# Binder design notes: cyclic nucleotide-binding domain-containing protein (*Paenibacillus*)

Target sequence: MTHRWEAIFTKLQQISPIPEEEEQAFKRLVVYKSIAKNSHFIQEGEQADSIGICVSGLFRLYYTTPDGVEFNKSFCAKNDFIAAYSSLLENVPAYFSIQALMDSELMIIPFKDFQSLYDRHICWERLGRALIEQLYVKKRKVRARAAFSVR

Starting binder (94 residues): MKVTLEIIGYKALIQVKKGKKEVLITVERGENIEVSAMSPGNEISFTLDVEDEKFDEKVEEVKKEVKKFLFKNLGKIDASEVMSNLDEVIELFR

Predicted structure:
Amino acid sequence: MTHRWEAIFTKLQQISPIPEEEEQAFKRLVVYKSIAKNSHFIQEGEQADSIGICVSGLFRLYYTTPDGVEFNKSFCAKNDFIAAYSSLLENVPAYFSIQALMDSELMIIPFKDFQSLYDRHICWERLGRALIEQLYVKKRKVRARAAFSVR
Amino acid sequence: MKVTLEIIGYKALIQVKKGKKEVLITVERGENIEVSAMSPGNEISFTLDVEDEKFDEKVEEVKKEVKKFLFKNLGKIDASEVMSNLDEVIELFR
């Protein structure tokens, strides 16, 4: 667990330099959660209230058509952020589900707690902006991507 | 044995299922190509630098290790389809 924190935090540092004091503040707010294979972090129609980071395992983001057909929207693996951002930002029910494809572990932080970090240091606003920007550039050709916040 | 490949944007998932056993292989392109193979309780991961002069040699090393991981977790199998899918995705993301 401790070495998995270091790996995840190294990825965050690449997005936004985070001072040691801020690292400790963030660390105190996260909670670890296990999610069994086929169980959901959030189901379509639920109100999101938290952001997750995949510690281990694998998730899919998917939606279901009125005919009951499921379409995968994306995958989230180790070190990826997992969130229903539209639900969090617009305070509306999630438009898609996030489901574990194998037994998985998450670091979870309530969205309001993450937002409270913005008052502490600008690094958190930079991190938040980078994550949102990821949604707008997700469809770019992968070979052209650098180590940007859009990951 | 059933093998499926799904490519969405800069991520790909190869699922290998044999009876009750399963191996999940992910390939993701960021600045580098990240390859992971996973089963319950087991994981291996690799980073491929697309600008590495030895890229093709490193790809063969990754394939060898993924093949070994497949045999360890699924037993005797024909890995040719999985290796072909892995080659296809890595070249696509290169």

All structures and outcomes here are computed: each effect comes from comparing the interface scores that a structure prediction model gives to two designs, and nothing was measured.

## E22->K / E91->D

The first design changes two acidic residues of the binder. E22, on strand 3, forms a salt bridge with the target's K37, a loop residue. E91, on helix 2, has no lasting contact with the target. E22->K reverses a charge, while E91->D keeps the charge and shortens the side chain.

The pair is predicted to impair binding severely, so the starting design remains the best design so far. K22 now places a positive charge near the positive K37, and D91 still touches nothing steadily. Repulsion at K37 is the likely reason, though the two replacements are not tested separately.

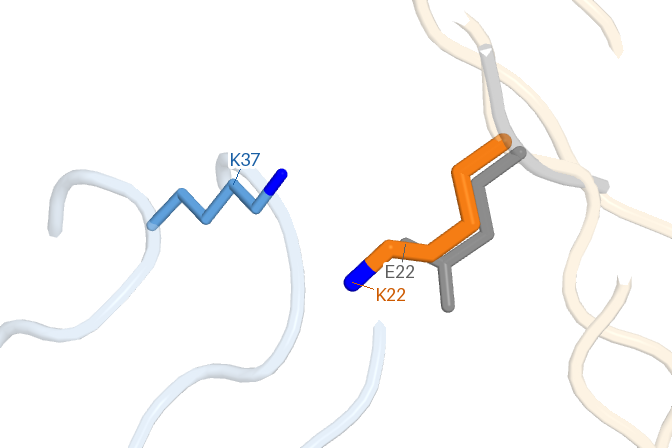
E22->K beside the target's K37, with the old side chain in gray, the new one in orange and the target in blue. Only one of the repeated predictions is pictured each time, with dashes for its possible hydrogen bonds; the description keeps to bonds found in a majority of the models.

## K11->V

K11 sits on strand 2 of the binder and does several jobs at once. Its side chain hydrogen-bonds to the backbone of the target's F75, lies against the F75 side chain, and forms a salt bridge with the target's D80. The replacement, K11->V, is shorter, uncharged and purely hydrophobic.

This design scores far below the best design so far, and K11 stays. V11 keeps its contact with F75 but loses both the hydrogen bond and the salt bridge. Valine has no polar group to replace them, which probably accounts for the drop.

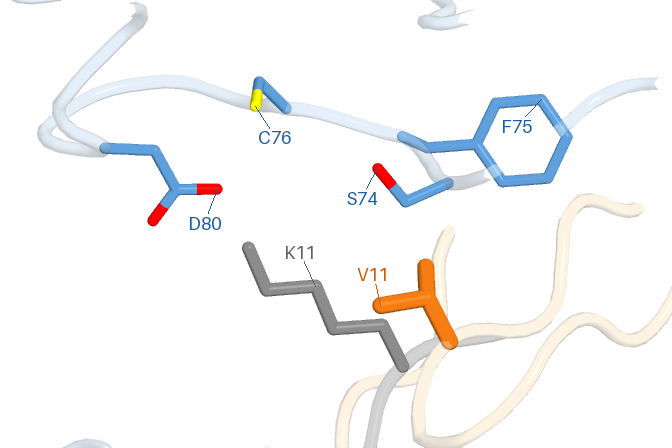
K11->V near the target's F75 and D80.

## Y10->F / R29->Y

Y10, in a loop, and R29, on strand 3, both rest against the target's V142. Y10->F removes a hydroxyl and keeps the ring. R29->Y exchanges a long, charged side chain for an aromatic one.

The calculation disfavors the pair, and neither replacement is carried forward. Both contacts with V142 disappear: F10 only grazes the target's K139, Y29 moves onto R143, and the binder shifts in its predicted pose. Losing the shared contact at V142 may explain the result, but the design cannot say which replacement matters more.

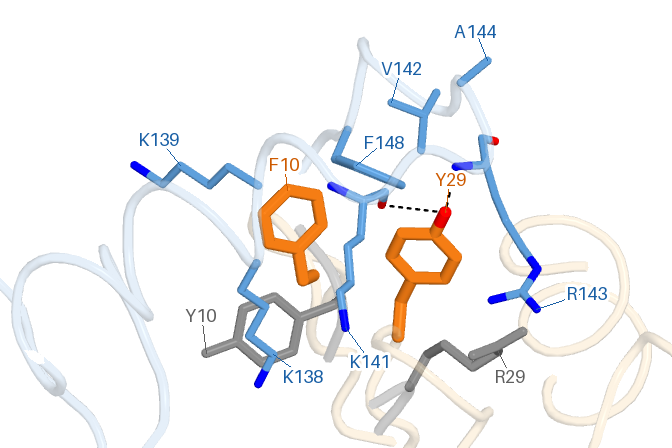
Y10->F and R29->Y near the target's K139, V142 and R143.

## L92->Y

L92 is on helix 2 of the binder, where it makes only slight contact with the target's R143. L92->Y brings in a larger aromatic side chain with a hydroxyl group.

In silico the design performs about as well as the best design so far, which therefore stays as it is. Y92 does find new partners: its side chain meets the target's F148, and its backbone hydrogen-bonds to R145. Meanwhile the binder's R29 loses its contact with V142. The gain and the loss may offset each other.

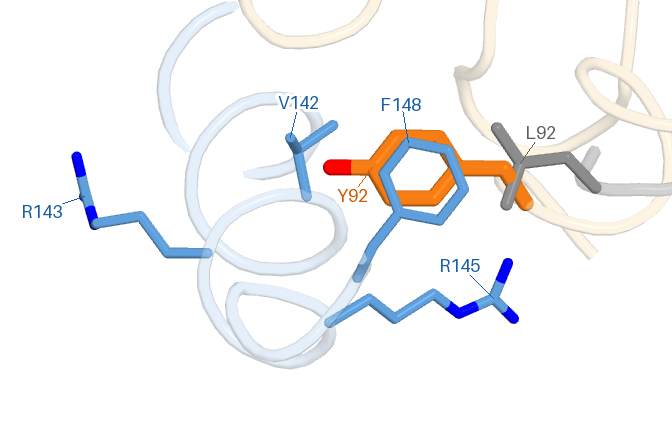
L92->Y near the target's R145 and F148.

## I8->E

I8, on strand 1, is in the middle of the interface and touches four consecutive residues of a target strand: N72, K73, S74 and F75. I8->E puts a negative charge where there was a branched hydrophobic side chain.

The replacement is predicted to destabilize the complex strongly, and I8 is kept. The model no longer places the binder with confidence, so no contacts can be read for E8. Burying a charge against F75 is probably costly, and the nearby K73 does not appear to make up for it.

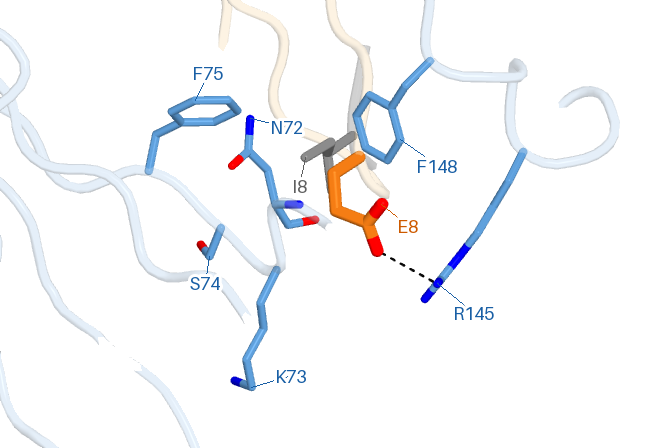
I8->E near the target's N72, K73, S74 and F75.

## L24->F

L24, on strand 3, sits against a hydrophobic patch formed by the target's L58, L101 and M102. L24->F keeps the side chain hydrophobic but makes it larger and aromatic.

This design outperforms the starting design in silico, and F24 is carried forward as part of the new best design so far. F24 touches the same three target residues. The pose shifts, and the binder's M38 gains contact with L58, while K11 loses its contact with the F75 side chain and R29 its contact with V142. A likely reason is that the bigger ring fills the greasy patch more fully.

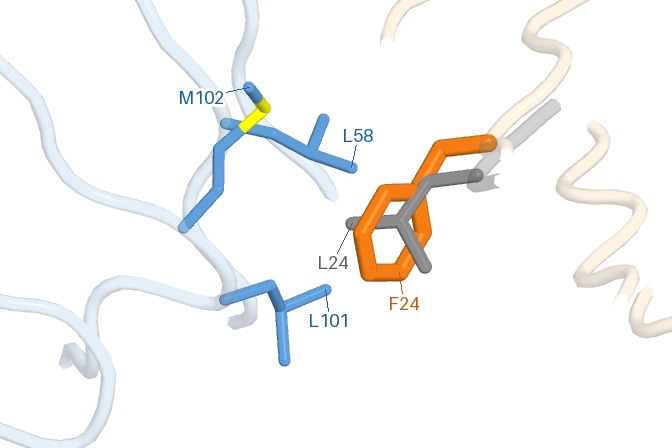
L24->F against the target's L58, L101 and M102.

## L5->V / S80->G

Built on the F24 design, this one changes L5, on strand 1, and S80, on helix 2. L5 has no steady contact with the target, and S80 only brushes R151. L5->V trims a hydrophobic side chain, and S80->G removes a small polar one.

The calculation finds little difference, so both original residues stay. The pose moves somewhat, but neither V5 nor G80 makes a steady contact. With so little at stake at either position beforehand, a flat result is unsurprising.

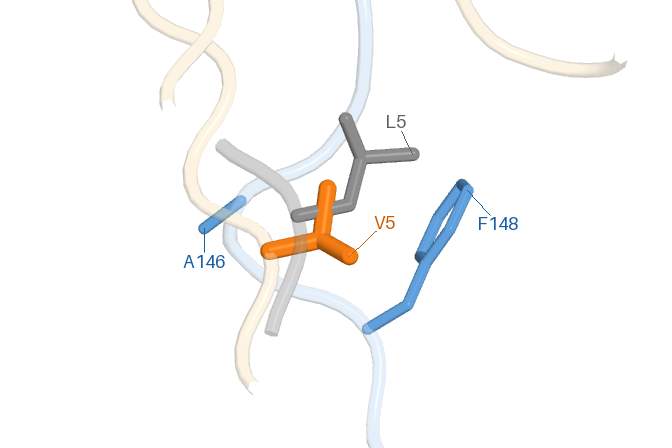
L5->V, with the target's A146 and F148 nearby.

## E28->I / L92->F

E28, on strand 3, lies close to the target's D80, so two negative charges face each other. L92, on helix 2, has no steady contact in the current best design. E28->I removes the charge, and L92->F adds an aromatic ring.

The pair scores level with the best design so far, and neither replacement is kept. I28 makes only light contact with A77 and D80. F92 lies against the target's R145 and hydrogen-bonds to it through its own backbone. Relief of the like charges and a new contact might both be expected to help, so the contacts do not explain why the score stays put.

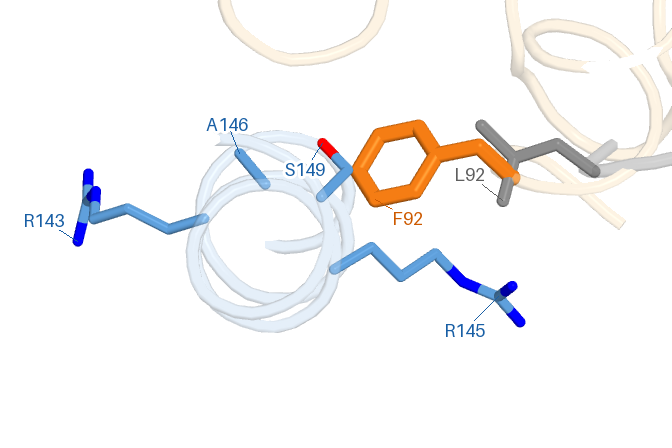
L92->F near the target's R145.

## E6->H / K11->I

E6, on strand 1, hydrogen-bonds to the target's N72 and touches F75. K11, on strand 2, hydrogen-bonds to the backbone of F75 and forms a salt bridge with D80. E6->H swaps an acid for an aromatic, more weakly charged ring, and K11->I swaps a charged chain for a hydrophobic one.

Together they are predicted to impair binding, and the best design so far is unchanged. H6 and I11 both touch F75, but the polar links to N72, the F75 backbone and D80 are all gone. M38 also loses its contact with L58 as the pose shifts. The lost polar contacts are the probable cause, with the share of each replacement unresolved.

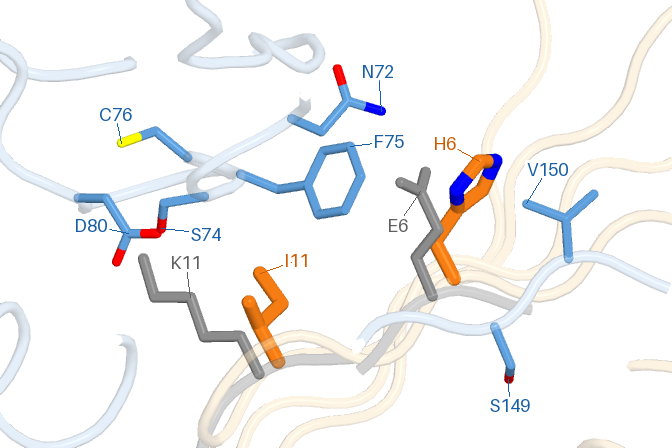
E6->H and K11->I near the target's N72, F75 and D80.

## N85->Y

N85 is on helix 2 and has no steady contact with the target. N85->Y replaces a small polar side chain with a large aromatic one.

On its own, this replacement leaves the predicted score essentially where it was, and N85 is retained. The pose shifts, yet Y85 makes no steady contact either, which fits the lack of effect.

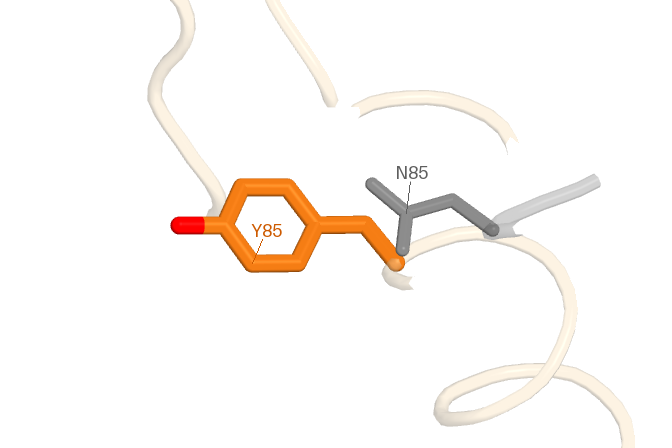
N85->Y on the binder's helix 2, with no target residue close enough to be drawn.

## V3->N / P40->Y

V3, on strand 1, has no steady contact with the target. P40, in a loop, just reaches M102. V3->N makes the first position polar, and P40->Y puts a bulky aromatic residue at the second.

The design underperforms the best design so far in silico, and both original residues stay. N3 still makes no steady contact, while Y40 settles against the target's D103 and the pose shifts. The contacts do not show clearly why the score falls, nor which replacement is responsible.

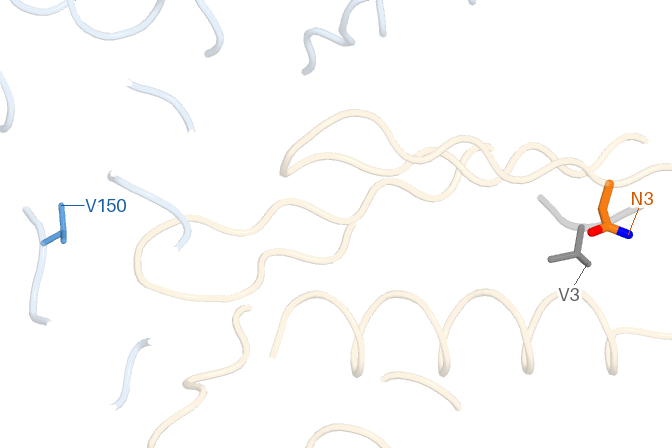
V3->N, with the target's V150 nearby.

## E6->Q

E6, which hydrogen-bonds to the target's N72 and touches F75, is now changed by itself. E6->Q removes the negative charge but keeps a polar side chain of nearly the same size.

The predicted score hardly moves, and E6 remains. Q6 keeps both the hydrogen bond to N72 and the contact with F75. This suggests that the hydrogen bond matters more here than the charge.

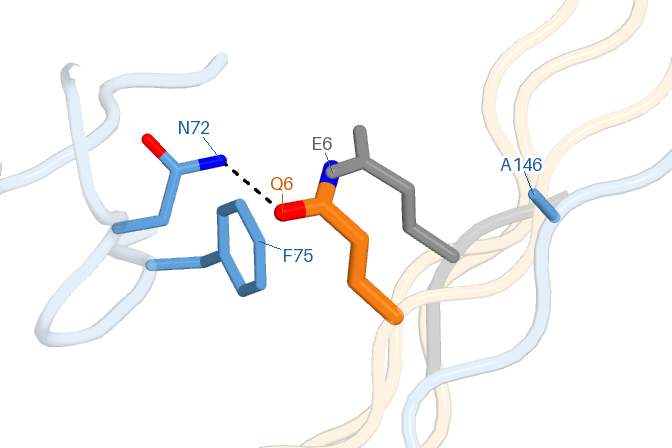
E6->Q near the target's N72 and F75.

## T26->L / N85->Y

T26, on strand 3, touches the target's L58, and N85, on helix 2, has no steady contact. T26->L exchanges a small polar side chain for a larger hydrophobic one, and N85->Y again brings a large aromatic ring to the helix.

The pair is favored by the calculation, so L26 and Y85 join F24 in the new best design so far. L26 now meets F75, and Y85 reaches the target's R151. Elsewhere K11 gains a hydrogen bond to S74 but loses its salt bridge with D80, E6 moves from F75 to N72, and P40 now rests on M102. Extra hydrophobic contact at F75 is a plausible contributor. N85->Y alone changed little, but T26->L is never tested alone, so the gain may depend on both.

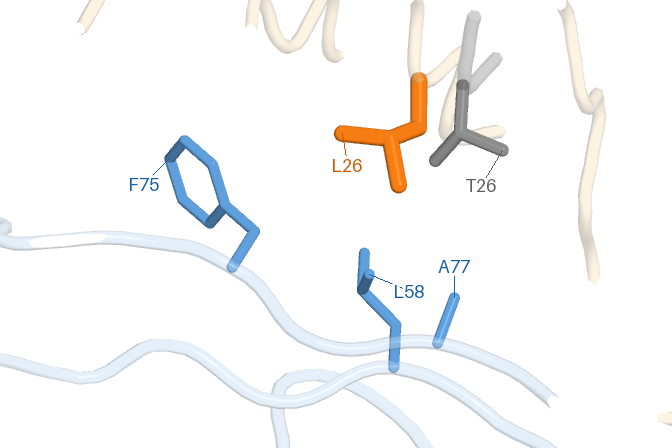
T26->L near the target's L58 and F75.

## E6->Q / F24->Y

This design repeats E6->Q in the new background and adds F24->Y. E6 hydrogen-bonds to N72 and touches N72 and V150, while F24 covers L58, L101 and M102. F24->Y adds a hydroxyl to the ring.

The result is close to even, and E6 and F24 both stay. Q6 keeps the hydrogen bond to N72 and touches F75 and V150. Y24 holds the same three hydrophobic residues, though P40 loses M102. Preserving the main contacts at both positions probably keeps the score level.

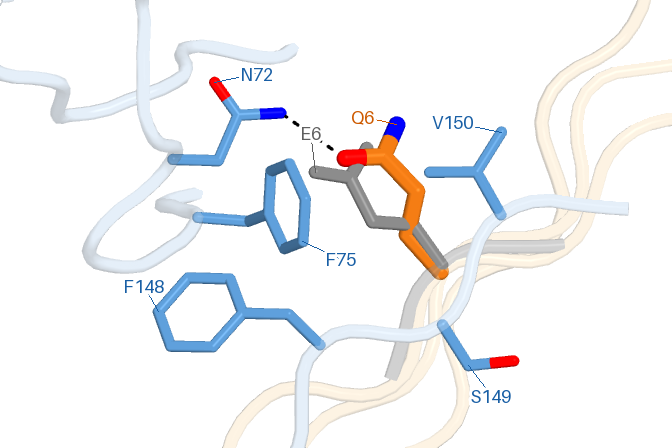
E6->Q near the target's N72, F75 and V150.

## K11->Y

K11 now hydrogen-bonds to the target's S74 and to the backbone of F75. K11->Y gives up the positive charge for an aromatic ring that still carries a hydroxyl.

The calculation rates the two designs about equal, and K11 is kept. Y11 touches S74, F75 and K138, and also hydrogen-bonds to K138. The binder's E43 gains a salt bridge with K78, while L13 loses L58. Tyrosine can combine ring contact with a polar link, which may be why it is tolerated.

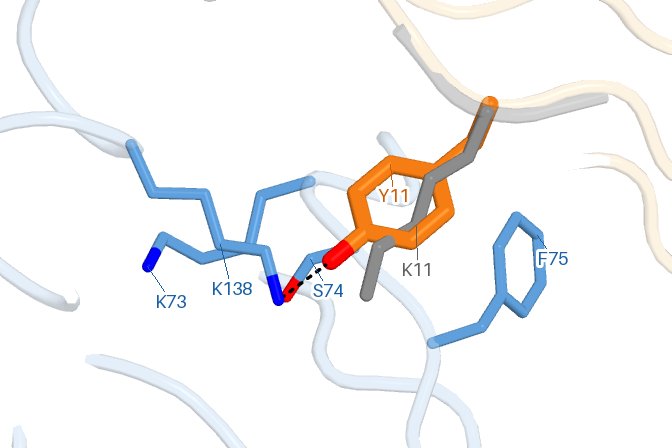
K11->Y near the target's S74, F75 and K138.

## L5->M

L5, on strand 1, now shares a backbone-to-backbone hydrogen bond with the target's R151. L5->M swaps one hydrophobic side chain for another that is longer and more flexible.

No meaningful change is predicted, and L5 stays. M5 has no steady contact, and even the backbone hydrogen bond is gone. That loss would seem unhelpful, so the contacts do not account for the level score.

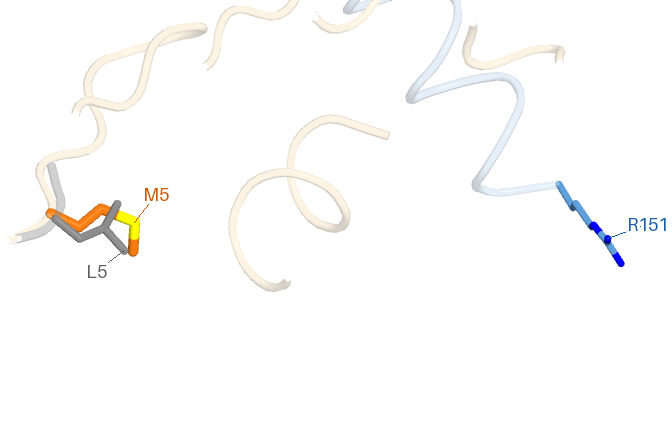
L5->M near the target's R151.

## The overall best design

The best design overall carries L24->F, T26->L and N85->Y, and it scores far above the starting design.

Final binder: MKVTLEIIGYKALIQVKKGKKEVFILVERGENIEVSAMSPGNEISFTLDVEDEKFDEKVEEVKKEVKKFLFKNLGKIDASEVMSYLDEVIELFR

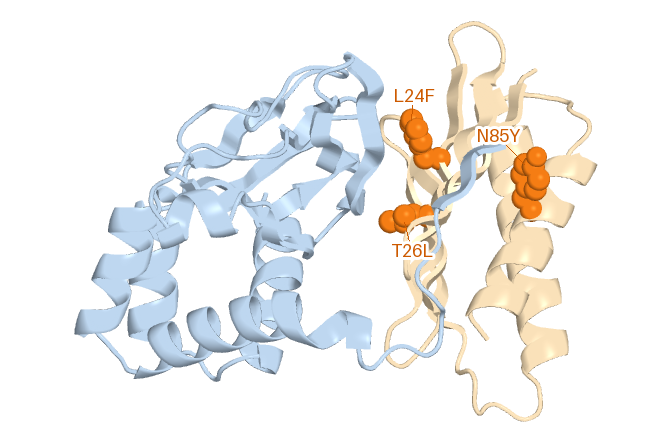
The whole final complex, with the target in pale blue, the binder in pale orange and the side chains that differ from the start as orange spheres.

## What this target wants from a binder

The predictions favor a hydrophobic center with polar contacts around it. At position 24, a large aromatic side chain suits the target's L58, L101 and M102; phenylalanine outscores leucine, and tyrosine appears tolerated. Position 8 calls for a hydrophobic residue against N72, K73 and F75, and a negative charge there is strongly disfavored. Leucine at 26 reaches F75 and looks helpful, although its gain is seen only together with tyrosine at 85.

Position 11 needs more than grease. Lysine, or tyrosine in the final background, can pair contact at F75 with a polar link, whereas valine scores far lower and isoleucine appears in a losing pair. At position 6, glutamate and glutamine both hold N72 and score alike; histidine loses that bond, again in a losing pair.

Position 22 favors a negative charge facing K37, and a positive one is best avoided. Keeping Y10 and R29 near V142 seems prudent, though their roles are not separated. Positions 5 and 92 tolerate the hydrophobic or aromatic changes tried, so they offer less leverage in these predictions.